# Minibinder against a PhnB-like domain-containing protein

Target, a PhnB-like domain-containing protein from Actinomycetes: MANLNPYLSFRDNAREAMEFYQSVLGGDLDINVFSEYPDMMQDPSEGDLLMHAQLTTPDGLVLMASDTPSSMPYVTPQGFSVSLSGTSAETTRAVWDGLSDGATVTIPLAVAPWGGLFGMLVDRFGVNWMLNGDPA

Starting binder, 74 residues in three helices: SPLERLKARYMKIAGRAIGARARIAAAENPEDIERTADEFRQFLEEFRRNHPSEPIDEFIRMIEEVLDRLLAAQ

A model of the two together, with the target as the first chain:
């Protein structure tokens, strides 16, 4: 079965970010660190950085991430947003409340003119989110 | 449907706002920041003019406030 999902790049805090997303979205977090792949690791002190991580939510949504070794250039990704759509009003509110911890709210979550919930924020890891939930 | 078009309007405005924020964050001088802000304000004015009967005015006002806060933080 084919998948399409976000893949987030972090300087060095992907574990913290993915554990945070797990606490908000639920599901199973699978992690592989660079020390498991010594041929990819130039600095032994970076063995605990995430070579790859995958969060699979209870509803089957997927979010992936990795850290960027210090030997590689890194720029905080810009110009994109992760959009969560079609969730119940209750789930949308719960996810919003979780993501809001340490966030900069762009557009507060509220009932939009089409009856559903809409909101935008930048989470504490600099990731943009848009929530587009079902009517209450 | 009219409701799906309205969602699309919100998404278009939101997407352009995210792009403007990225360009402001990457700008190396005040001239580029001001040009980006002016271009985005022009987009919002034209967008409002092109969709006069749609209930997007409050959303556009909220986005303009976000832009103002972003510029004040520069």

All structures and binding effects described here were computed, and none was measured.

## The site

The site combined a largely hydrophobic stretch of β-strands with nearby loops. Early in binder helix 1, L3, L6, K7 and Y10 gathered around the target loop bearing P113 and W114. Further along, M11 lay on target F118 and N132, A14 on M120, I18 on G79, F80 and M120, and A22 on Q78. From binder helix 3, P55 met target P113, F59 met I107 and F118, M62 and I63 met I107, and V66 met T106.

Each step was compared with the reference, the best design up to that point. Residues numbered above 74 belong to the target.

## The end of helix 3 and the W114 loop

The first step, A73S, was predicted to be neutral. Neither alanine nor serine made a steady target contact from this position near the end of helix 3, so the added hydroxyl had no evident partner. The starting design remained the reference.

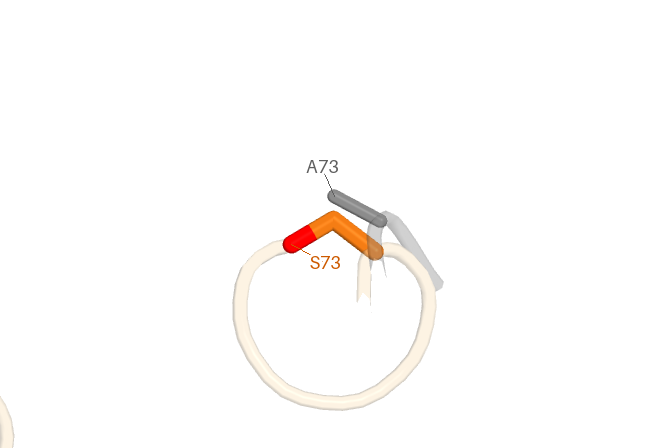
A73S, with no target residue near enough to draw; close-ups show the old side chain in gray, the new one in orange and target residues in blue. Each close-up shows one of several predicted models, with close polar atoms joined by dashes; some don't hold up in repeat predictions, and the text doesn't count them.

With K7L/I18V/A25S/P55L, computed binding went down sharply, and the binder could no longer be placed with confidence. K7 had rested on target W114, I18 on G79, F80 and M120, and P55 on P113, while A25 had no steady contact. Because three interface positions changed together, no single mutation could be blamed. The set was dropped.

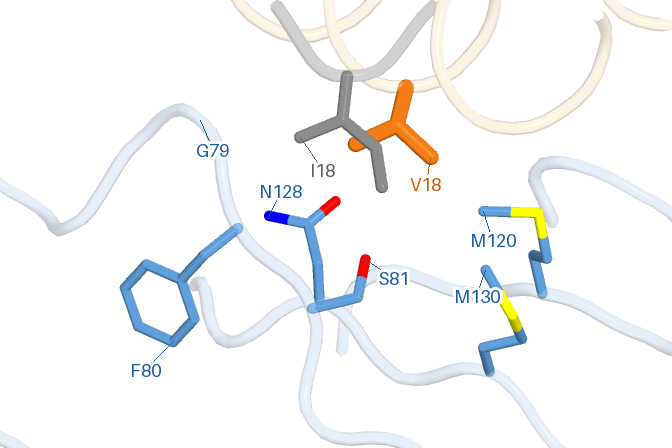
I18V with target G79, F80, S81, M120, N128 and M130.

L3N made the modelled interaction stronger and became the reference. Both leucine and asparagine lay against target W114, so the contacts did not explain the gain. A compact amide may suit this spot at the start of helix 1, where it could touch the indole ring while remaining partly in water.

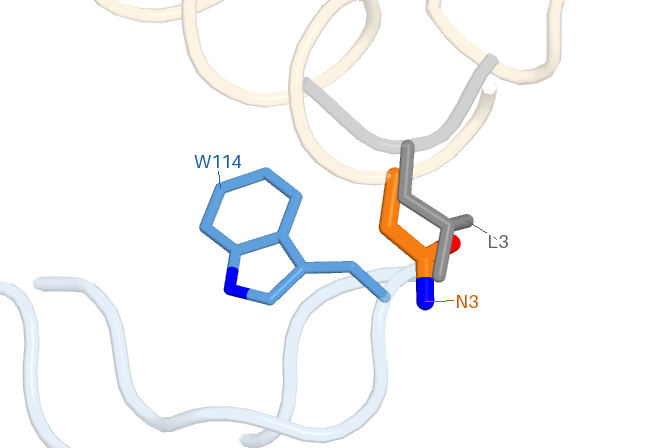
L3N beside target W114.

One turn along, L6N was predicted to be strongly deleterious and was rejected. L6 had covered target P113 and W114, and with asparagine no reliable complex emerged. The contrast with position 3 suggested that position 6 is more enclosed, so that an amide would give up water without finding hydrogen-bond partners on the two rings.

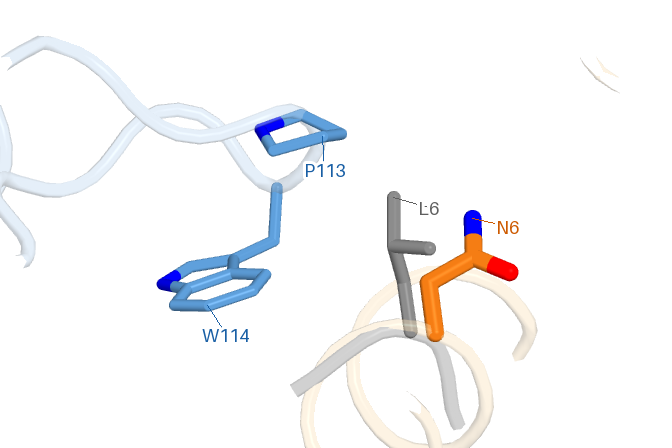
L6N with target P113 and W114.

K7Y was expected to hurt badly, and lysine stayed. K7 had lain against target W114, where its flexible methylene chain could follow the ring and leave the charge in solvent. The tyrosine variant had no dependable binding mode. Leucine here had also been part of a design that lost its pose, consistent with a preference for a long, slender side chain with a polar tip.

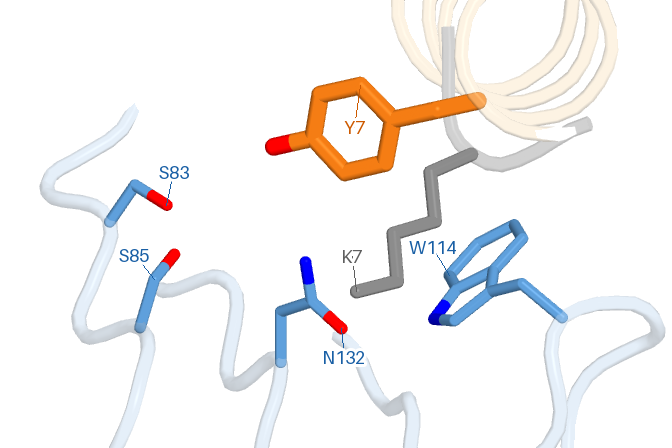
K7Y among target S83, S85, W114 and N132.

## The strands and the G79 loop

Computed binding went up with I18V/A22G/M62Q/V66A, and the whole set was carried forward. V18 kept target G79 and F80 but gave up M120, and G22 only grazed Q78 and G79. On helix 3, Q62 still met I107 and A66 still met T106.

Elsewhere, binder A14 gained target M130, R21 reached V122, and R69 formed a hydrogen bond to the backbone of V105, while M11 lost N132. Three of the mutations shortened side chains, which may have let the helices settle closer to the strands, although the credit could not be divided.

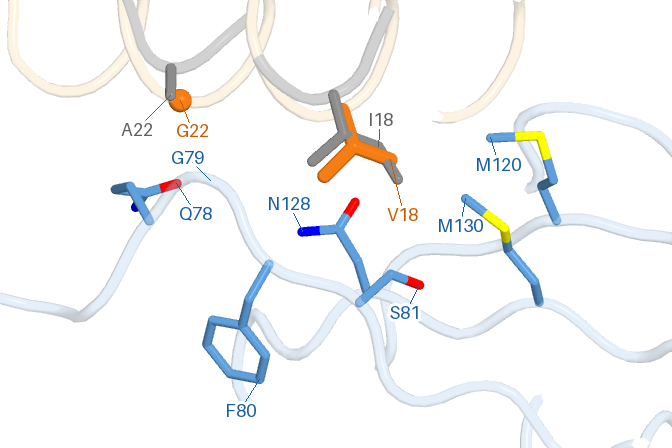
I18V and A22G with target Q78, G79, F80, S81, M120, N128 and M130.

## Outer positions and the middle of helix 1

A8N left computed binding about where it was and was not kept. Although it neighboured the contact residue K7, position 8 had no steady target partner as either alanine or asparagine.

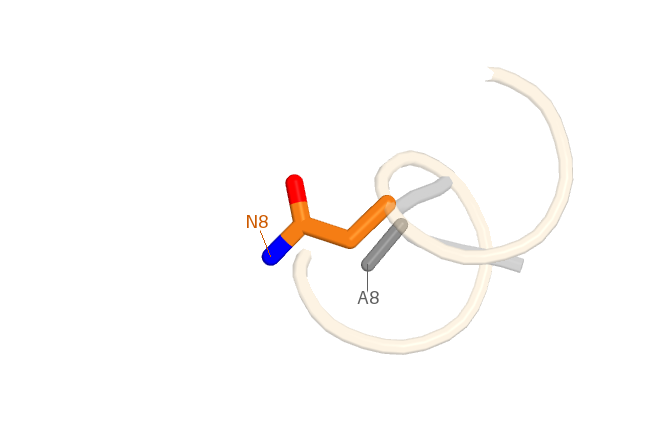
A8N, with no target residue close enough to be drawn.

I33R was likewise predicted to be neutral, and the reference stood. This helix 2 position lay outside the interface before and after, which probably explains why even trading a hydrocarbon for a positive charge mattered so little.

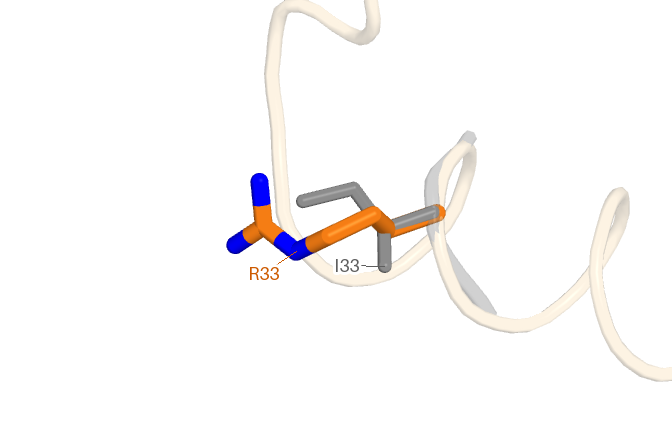
I33R, too far from the target for any of its residues to be drawn.

The modelled interaction became far weaker with G15P, which was discarded. G15 had only brushed target M130, yet the proline variant could not be positioned reliably. Proline lacks the backbone NH needed for helical hydrogen bonding, so it probably distorted the middle of the main binding helix.

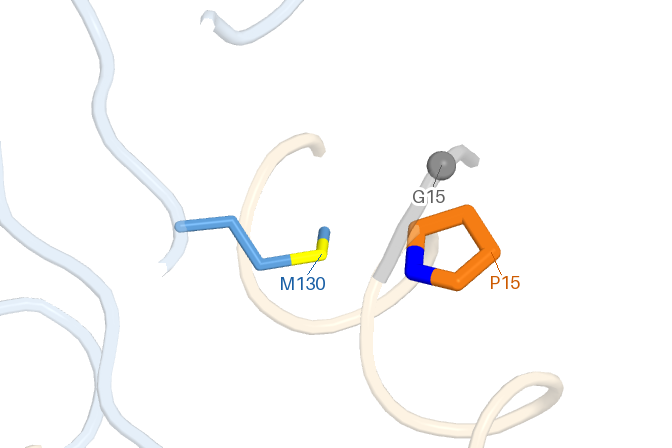
G15P next to target M130.

A17Y was predicted to be beneficial and entered the reference. Alanine had made no steady contact, whereas tyrosine reached target T106. The longer side chain apparently bridged an open space between helix 1 and that strand.

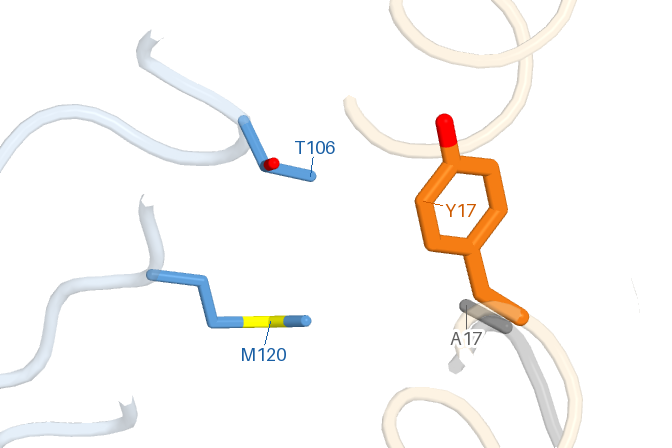
A17Y with target T106 and M120.

## The two ends of the contact surface

With N3Y, computed binding went down, so asparagine was retained. Tyrosine still lay on target W114, and the contacts alone did not account for the loss. Asparagine had now been favored over both leucine and tyrosine, suggesting that this position gains more from a small polar group than from extra hydrophobic surface.

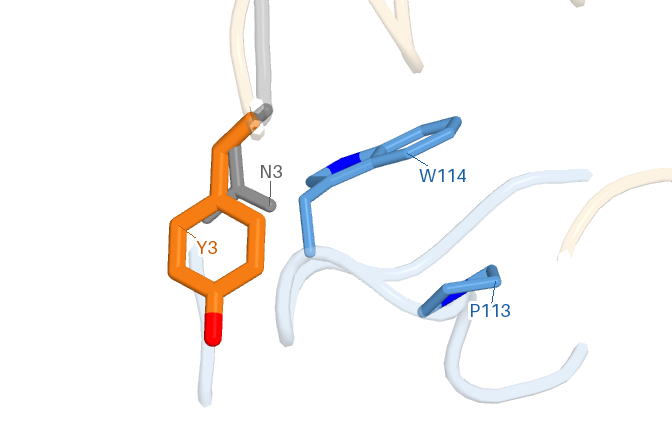
N3Y beside target P113 and W114.

V18L/G22S/Q62V/A66L made the modelled interaction much weaker and was set aside. L18 met target M120 in place of the G79, F80 and N128 contacts that V18 had by then. S22 only skimmed Q78 and G79, V62 kept little of the contact with I107, and L66 leaned on T106 and I107 where alanine had just grazed T106.

Binder R21 gained a hydrogen bond to target N128 but left V122, M11 lost F118, and Y17 lost T106. Added bulk at 18, 22 and 66 may have shifted the helices, though no mutation was isolated.

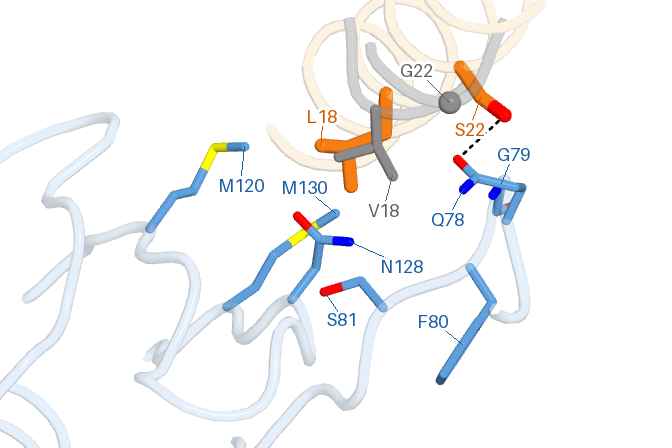
V18L and G22S with target Q78, G79, F80, S81, M120, N128 and M130.

## Helix 1 over the strands

Y17L was expected to hurt, and tyrosine stayed. Leucine made only a glancing contact with target T106, on which the ring had rested. Hydrophobicity alone was evidently not enough, and reach or a polar tip may have mattered more.

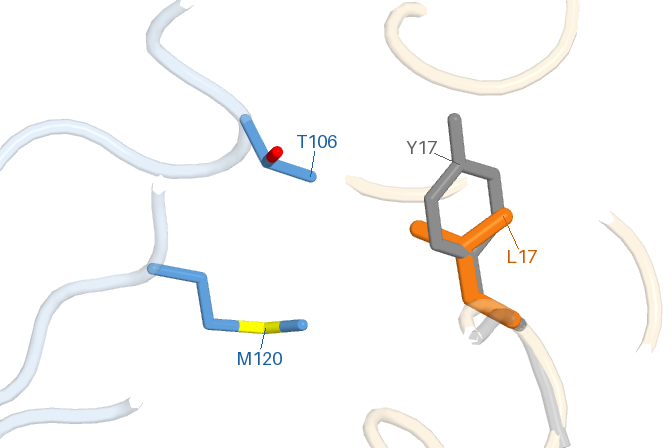
Y17L with target T106 and M120.

Computed binding went down steeply for A14M/V18Y/G19Y/Q62W, which gave no trustworthy complex and was dropped. A14 had sat on target M120 and M130, V18 on G79, F80 and N128, and Q62 on I107, with G19 just brushing G79. Every replacement was larger, so crowding was a likely cause, but its source could not be located.

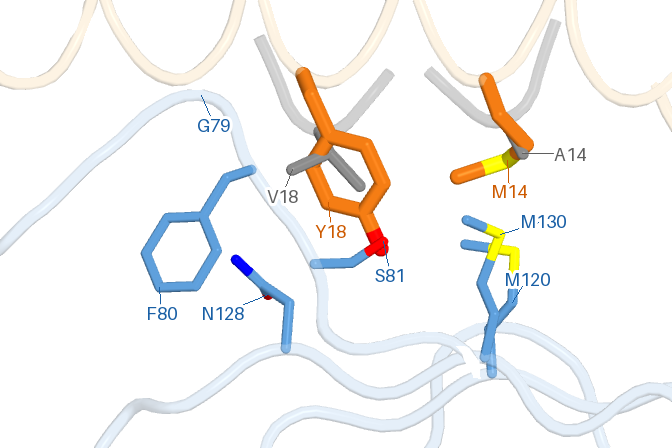
V18Y and A14M with target G79, F80, S81, M120, N128 and M130.

On its own, V18I was predicted to be neutral, and valine was kept. Isoleucine held target G79 and F80 while exchanging N128 for M120. Either β-branched residue therefore seemed to fit, and the earlier gain from I18V/A22G/M62Q/V66A probably owed little to position 18 alone.

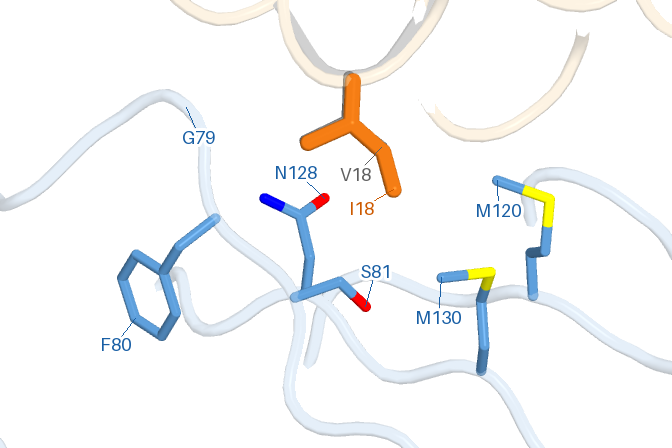
V18I with target G79, F80, S81, M120, N128 and M130.

A14V was predicted to be severely deleterious and was rejected. Valine kept target M120 and M130 and added F118, while binder Y17 gained M120 and R21 hydrogen-bonded to N128. However, N3 lost W114, Y10 lost F118, and V18 lost N128. Two extra methyl groups in the centre of the interface apparently acted as a wedge, disturbing contacts along the helix.

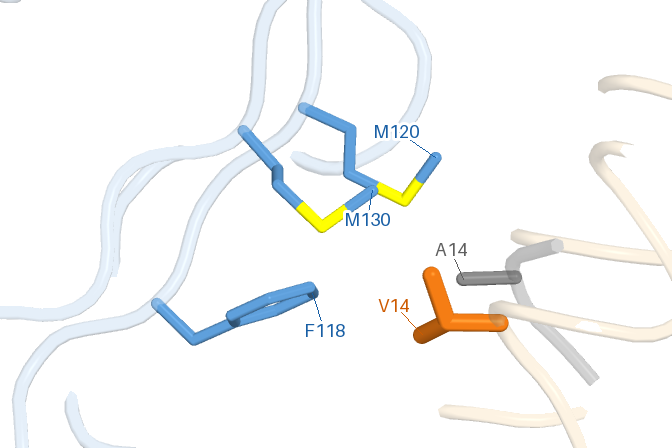
A14V against target F118, M120 and M130.

## The margins of helix 1

Y10F left the modelled interaction essentially unchanged and was not adopted. Phenylalanine stayed on target P113 and W114 but no longer met F118. The aromatic ring seemed to do most of the work, with little depending on the hydroxyl.

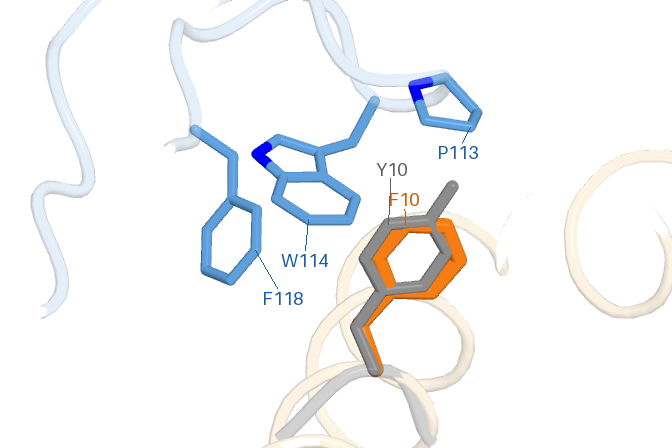
Y10F with target P113, W114 and F118.

For Y17E, computed binding held roughly level, and the reference kept tyrosine. Glutamate lay on target M120 instead of T106, while binder R21 formed a hydrogen bond to T106 and V18 lost N128. An aromatic ring was thus not essential. Tyrosine and glutamate both offer a polar end that alanine and leucine lack, which may explain the preference, though they made different contacts.

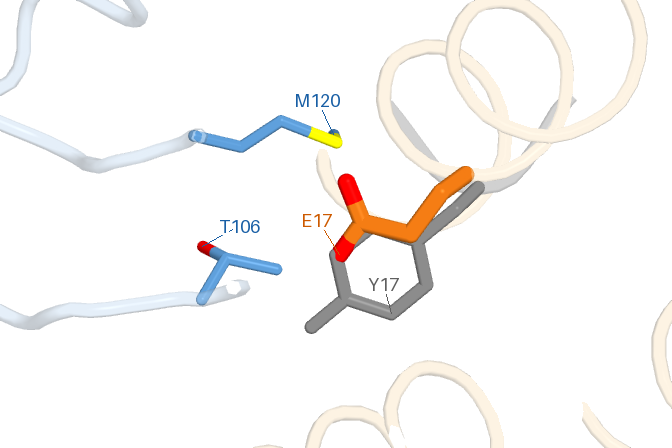
Y17E with target T106 and M120.

G19H was expected to hurt and was not kept. Glycine had lightly touched target G79, whereas histidine had no steady contact. So small a loss explained little, although a side chain here might hinder a close approach to the loop.

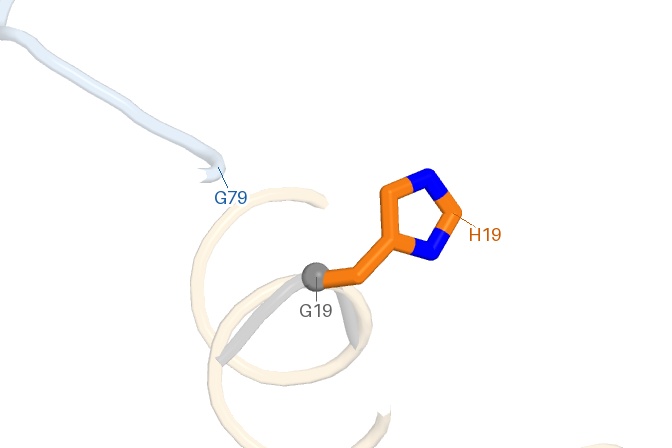
G19H near target G79.

## What the target wants

The best design carried L3N/A17Y/I18V/A22G/M62Q/V66A. It had a confidently modelled interface and much stronger predicted binding than the start.

Final sequence: SPNERLKARYMKIAGRYVGARGRIAAAENPEDIERTADEFRQFLEEFRRNHPSEPIDEFIRQIEEALDRLLAAQ

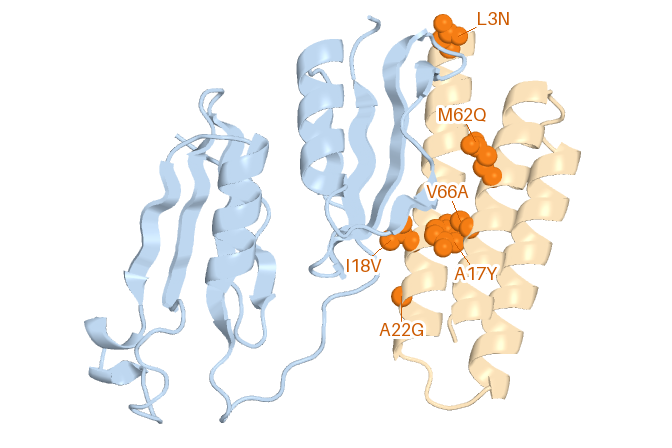
The final complex, with the target in pale blue, the binder in pale orange and side chains that differ from the start as orange spheres.

Around target P113 and W114, the predictions favored a small polar residue at binder position 3, leucine at 6, lysine at 7 and an aromatic ring at 10. Over target M120 and M130 they favored alanine at 14, and against G79 and F80 either valine or isoleucine at 18. Position 17 did best with a longer, polar-tipped side chain, tyrosine or glutamate. G22, Q62 and A66 were favored only as part of a group.

The rest of the modelled interface came from binder M11 on target F118, R21 on V122, P55 on P113, F59 on I107 and F118, Q62 and I63 on I107, and R69 hydrogen-bonding to the backbone of V105 and T106. None of these was varied alone.

The predictions argued against asparagine at 6, tyrosine at 3 or 7, added bulk at 14 or 19, proline at 15 and leucine at 17, and were indifferent to the mutations tried at 8, 33 and 73. Overall, they favored small residues where helix 1 runs close to the strands, with longer side chains reaching in from the margins.